The target is human disintegrin and metalloproteinase domain-containing protein 10 (ADAM10), specifically its disintegrin domain.

Target sequence: QPICGNGMVEQGEECDCGYSDQCKDECCFDANQPEGRKCKLKPGKQCSPSQGPCCTAQCAFKSKSEKCRDDSDCAREGICNGFTALCPASDPKPN

Starting minibinder sequence: GISKEDLRIMNYLMRLEQYLMDKLPEVLKKHHHHHHHHHRKELEKKIESLEEQLEELREIIEEFEEYLTEEEAKSN

Backbone model:
């Protein structure tokens, strides 16, 4: 069962910024909203930062080429693809 | 052009990829700690299945991203 308000975007939810005292973005209806609105994107918004690091605070996808994960010994840098709020997964290394 | 449903599909595929990537280390950790023959064989099959699913999903994601890029280019 999906639970609107737990901060996790689950089946049936578009976004989840928590309850009204926890929700810090203008993109997602919080869990205090009525059933038809809670955990859904507000009208006209592409995404919510609660969906991932590739969404701006202005509720729009970051452009292609924006970095969403730093390069490290264990993971290659992540670059937004311009179509989702999610940071793409690391490419596997050869071998 | 790119529809809202197309964007929802891309988002779903990427969430599924992340789920599979998170699951694989858990199974590998269990494989390392198990010495019992039956349990080890079951874990090896699960690892192979997850690797196949992840590879197929990554191919689908690449194809869909290419599709979205083509659709975006048509929208100018």
């Amino acid at each position: 069962q999906p639970i609107c308000g737990n901060g996790m975007v689950e089946q049936g939810e578009e976004c989840d910024c928590g309850y009204s005292d926890q929700c810090k973005d203008e993109c997602c209806f919080d869990a205090n909203q009525p059933e038809g609105r809670k955990c859904k994107l507000k009208p006209g918004k592409q995404c919510s930062p609660s969906q991932g690091p590739c969404c701006t605070a202005q509720c729009a996808f970051k452009s292609k080429s924006e970095k969403c994960r730093d390069d490290s010994d264990c993971a290659r840098e992540g670059i937004c693809n311009g179509f989702t709020a999610l940071c793409p997964a690391s490419d596997p290394k050869p071998n | 052009g790119i529809s809202k449903e197309d964007l929802r599909i891309m988002n779903y595929l990427m969430r599924l990829e992340q789920y599979l990537m998170d699951k694989l280390p858990e199974v590998l950790k269990k494989h390392h700690h198990h010495h019992h023959h039956h349990h080890r064989k079951e874990l090896e099959k699960k690892i192979e299945s997850l690797e196949e699913q992840l590879e197929e999903l990554r191919e689908i994601i690449e194809e869909f991203e290419e599709y979205l890029t083509e659709e975006e280019a048509k929208s100018n």

All structures and binding outcomes described here are computed predictions, not experimental measurements.

## Design 1

With M14->I and T69->E in the binder, predicted recognition of the target improves over the starting design. In helix 2, T69 only grazes the target, whereas E69 forms a salt bridge with target K64, taking over from binder E72, and rests against target F83. In helix 1, I14 keeps target L86 and P88 but releases T84, to which binder N11 now hydrogen-bonds. Either substitution could be responsible, and this design becomes the reference.

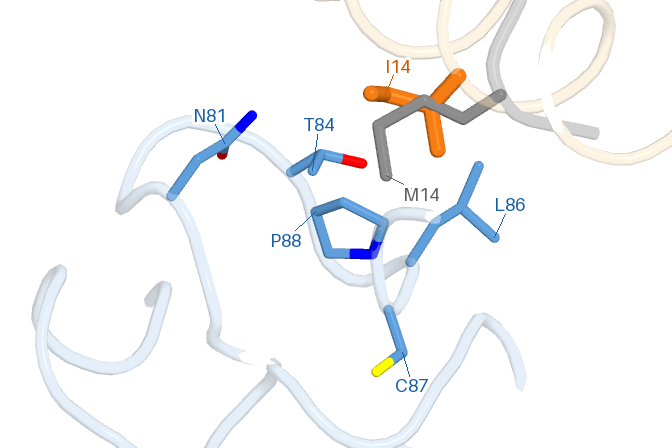
M14->I near target T84, L86 and P88, with the old side chain gray, the new one orange and target residues blue. Only one of the repeated predictions is pictured each time, with dashes for its possible hydrogen bonds; the text follows the consensus of the predictions, so the two can differ.

## Design 2

For R15->L and H34->S, the predicted binding outlook is neutral. Leucine lies against target L86 just as arginine does, suggesting that this helix 1 contact needs no positive charge. Binder position 34 sits in a loop with no lasting target contact. The reference stays.

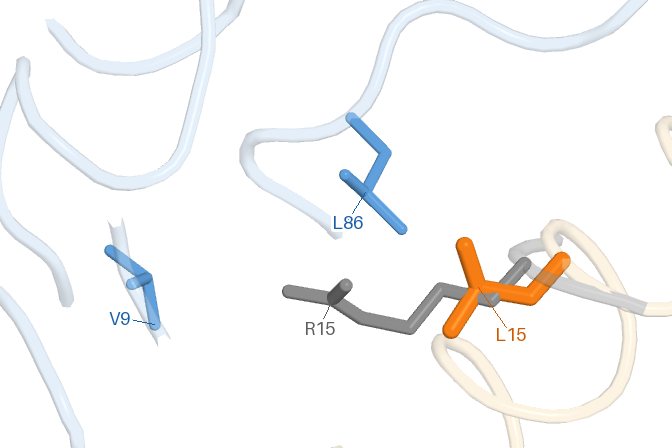
R15->L beside target V9 and L86.

## Design 3

Given N11->I and R58->F, the model expects greatly diminished binding. It finds no reliable placement for the binder, so only the old contacts offer clues. Isoleucine cannot reproduce asparagine's side-chain hydrogen bonding at target T84, and phenylalanine cannot keep the helix 2 salt bridge to target D91. Either loss could matter.

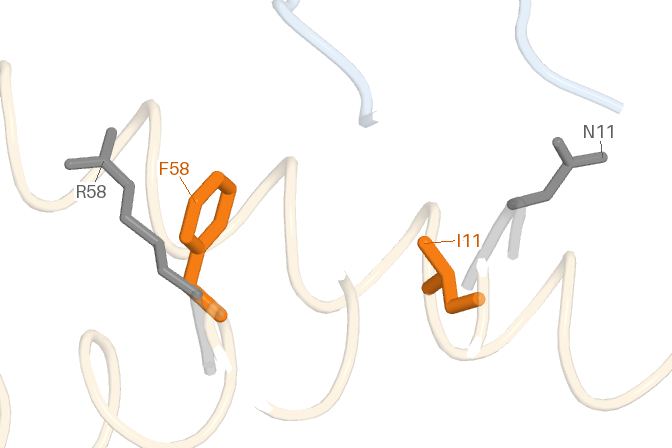
R58->F and N11->I, with the old binder laid onto the new pose and no target residue near enough to draw.

## Design 4

If we introduce M21->L and R58->F, predicted binding holds steady. In helix 1, L21 gives up target P92 and only brushes A89, while F58 touches target D91 without a charge pair. The reference stays, but this tolerance of F58 points to N11->I as the likelier cause of the drop in design 3.

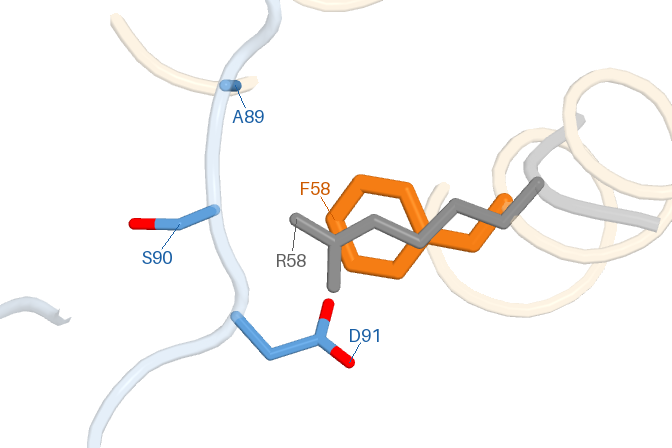
R58->F near target A89, S90 and D91.

## Design 5

The pair R15->I and L68->V seems to hurt modelled binding badly, leaving no dependable pose. In the reference, R15 meets target L86, and L68 in helix 2 meets target F83. Valine may be too short to reach that ring, and both new residues are beta-branched, which suits a helix less well than leucine does. Neither is kept.

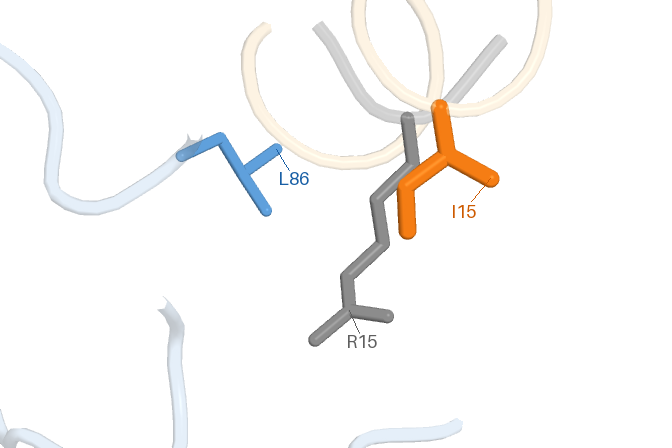
R15->I near target L86, with the old binder overlaid on the new pose.

## Design 6

In the E65->F and L68->Y variant, predicted recognition is far poorer than in the reference, and the binder's placement is uncertain. Phenylalanine cannot make the hydrogen bond from E65 to target N81, and tyrosine replaces a compact contact with target F83. Two rings on adjacent turns of helix 2 may crowd this patch.

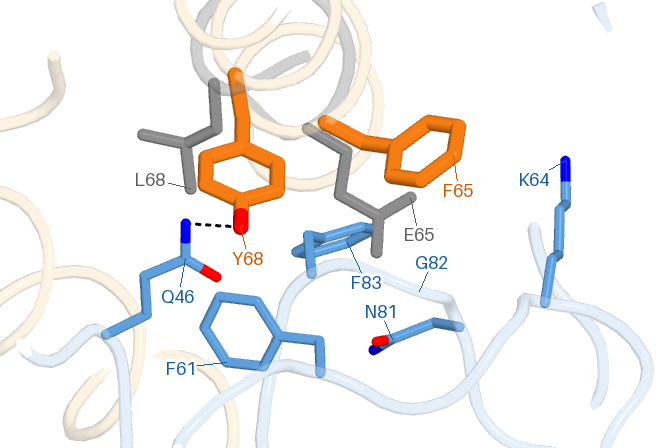
E65->F and L68->Y near target K64, N81 and F83, with the old binder laid onto the new pose.

## Design 7

With S3->T, N11->D and E48->A, the computed effect on binding is about neutral. Aspartate, nearly identical to asparagine in shape, preserves the hydrogen bond to target T84 and the contact with L86. Size and hydrogen bonding may therefore matter more here than charge. Binder positions 3 and 48 make no stable target contact before or after, and the reference stays.

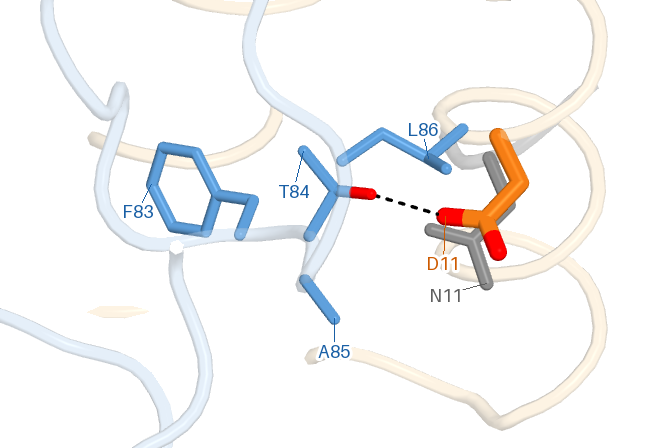
N11->D beside target F83, T84, A85 and L86.

## Design 8

Given N11->Y and Q18->Y, the model expects much weaker binding and cannot place the binder with confidence. Q18 in helix 1 only skims target A89, whereas N11 engages both target T84 and L86. A ring may be too large for the site that asparagine and aspartate fit, although Y18 could also contribute.

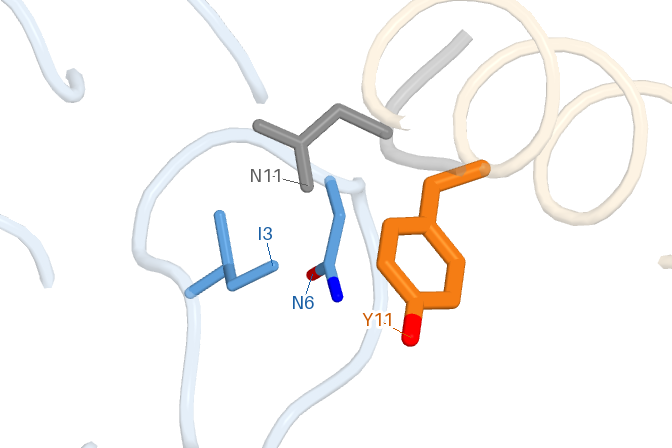
N11->Y with target I3 and N6, the old binder superimposed on the new pose.

## Design 9

If we introduce P25->L and H36->N, we see tighter predicted binding. P25 has no lasting target contact, but L25 reaches target P92, and removing a proline may also steady helix 1. Nearby, binder Q18 gains a hydrogen bond to the backbone of target C87 and M21 gains target A89, although L7 loses target F83. Binder loop position 36 stays out of contact, making L25 the likelier contributor. Both substitutions enter the reference.

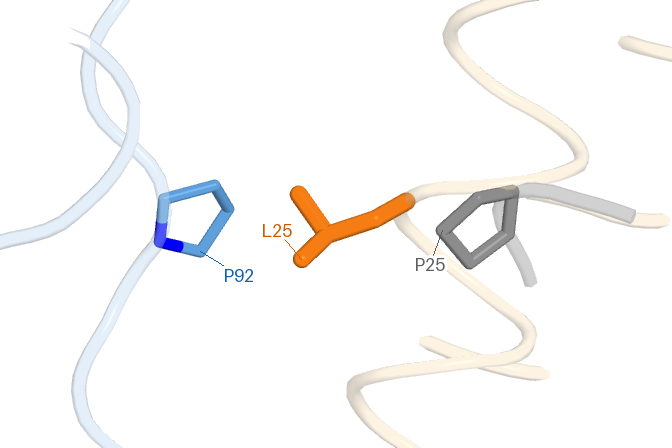
P25->L beside target P92.

## Design 10

Together, N11->W and E17->R appear to damage predicted binding severely, and no trustworthy pose emerges. Tryptophan is far bulkier than the asparagine at target T84. Arginine reverses the charge of E17, a helix 1 residue that touches target A89 and hydrogen-bonds to its backbone. The two effects cannot be separated.

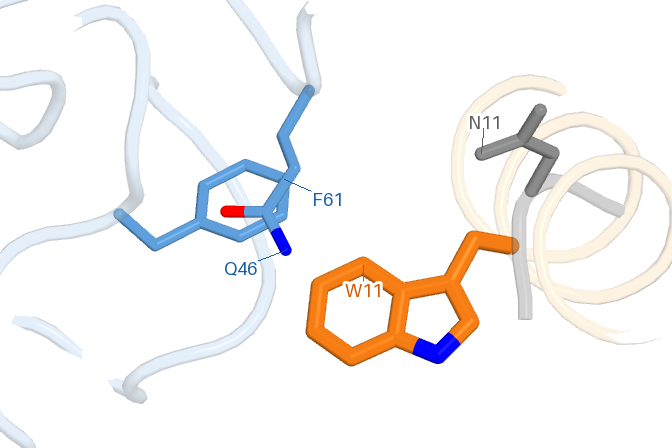
N11->W with target Q46 and F61, the old binder laid onto the new pose.

## Design 11

In the M10->T, N11->E and E65->Y variant, computed recognition falls far below the reference, with no secure pose. Threonine offers less nonpolar surface than M10 spreads over target F83 and T84. Glutamate, one carbon longer than the tolerated aspartate, may overshoot target T84, and tyrosine again puts a ring at the position facing target N81. Any of these could contribute.

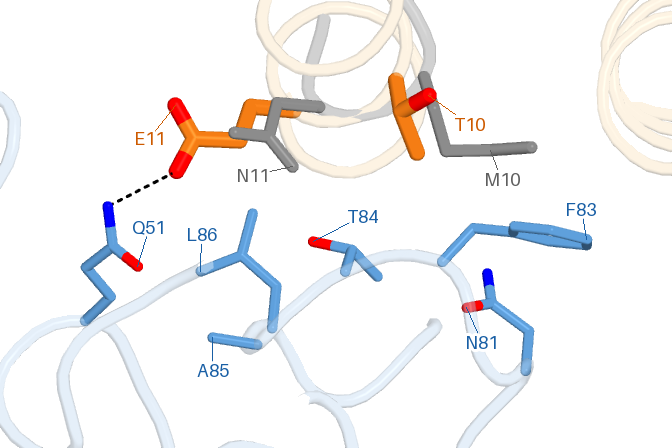
N11->E and M10->T near target N81, F83, T84 and L86.

## Design 12

For E5->R, L7->Y and E65->I, the predicted binding outlook is slightly positive. In helix 1, L7 touches only target F61, whereas Y7 spans F61 and F83. I65 trades the hydrogen bond to target N81 for packing against N81 and F83, so that bond appears dispensable. Binder position 5 has no steady contact either way. Fuller coverage of the aromatic patch may explain the small gain, and all three substitutions join the reference.

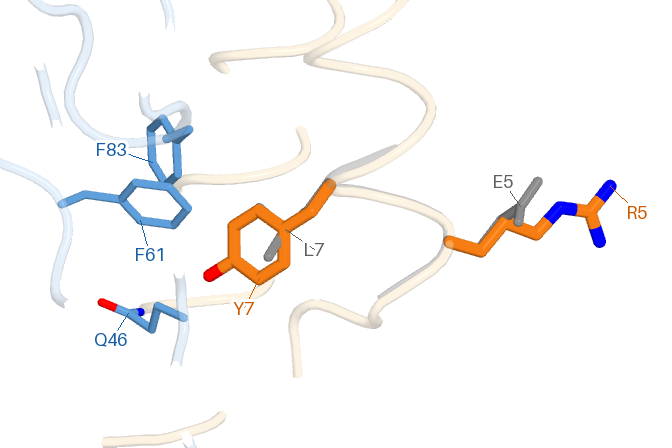
L7->Y and E5->R, shown with target Q46, F61 and F83.

## Design 13

Given K45->A and E72->R, the model expects essentially unaltered binding. Late in helix 2, E72 hardly reaches target F83, while R72 lies against it and hydrogen-bonds to the backbone of target G82. Binder I65 loses its own contact with that ring, perhaps cancelling the gain. Binder position 45 remains out of contact, and the reference stays.

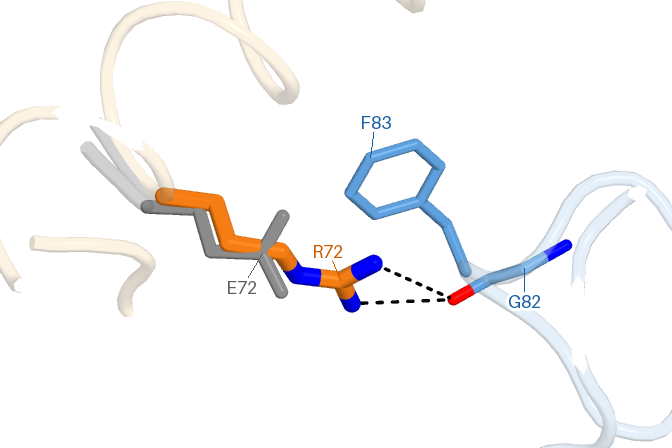
E72->R beside target G82 and F83.

## Design 14

If we introduce M10->F, I14->M and R15->Q, we see much looser predicted binding. F10 adds target N81 to F83 and T84, M14 keeps target P88 but loses L86, and Q15 still touches target L86. Farther along helix 1, E17 and Q18 lose their hydrogen bonds to the target backbone, and L24 replaces L25 against target P92. This suggests a shifted helix, though no single substitution can be blamed.

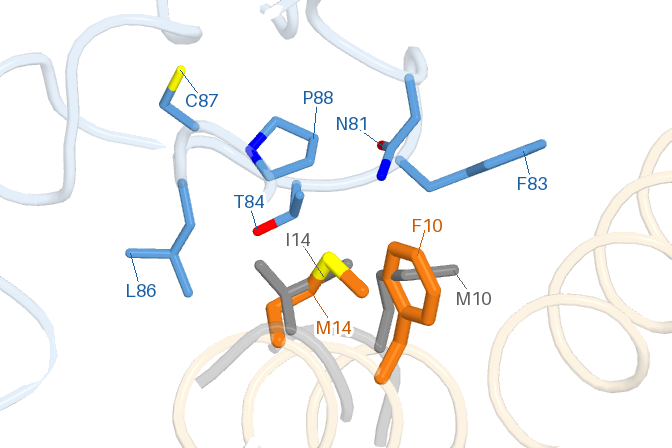
I14->M and M10->F near target F83, T84, L86 and P88.

## The resulting binder

Design 12 is the best overall, carrying E5->R, L7->Y, M14->I, P25->L, H36->N, E65->I and T69->E. Its predicted binding is far better than that of the starting design, and its interface is modelled with moderate confidence.

Final sequence: GISKRDYRIMNYLIRLEQYLMDKLLEVLKKHHHHHNHHHRKELEKKIESLEEQLEELREIIEEFIEYLEEEEAKSN

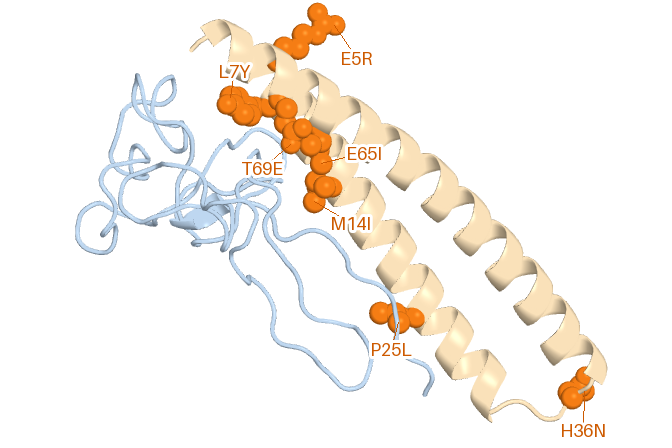
The final complex, with the target pale blue, the binder pale orange and side chains that differ from the start as orange spheres.

## What the target favors

The predictions favor a binder that surrounds target F83 with largely nonpolar side chains, here I2, Y7, M10, I65 and L68. Binder I14, M21, L25 and L28 extend that packing along target L86, P88, A89 and P92. Polar contacts accompany it: binder E69 pairs with target K64, E17 and Q18 hydrogen-bond to the target backbone, and a short asparagine or aspartate at binder position 11 meets target T84. The charges at binder positions 15 and 58 appear optional.

The warnings are inferences, since every substitution comes with others. The predictions disfavor longer, aromatic or nonpolar residues at binder position 11 most consistently, followed by rings at 65 and the tested replacements of M10 and L68.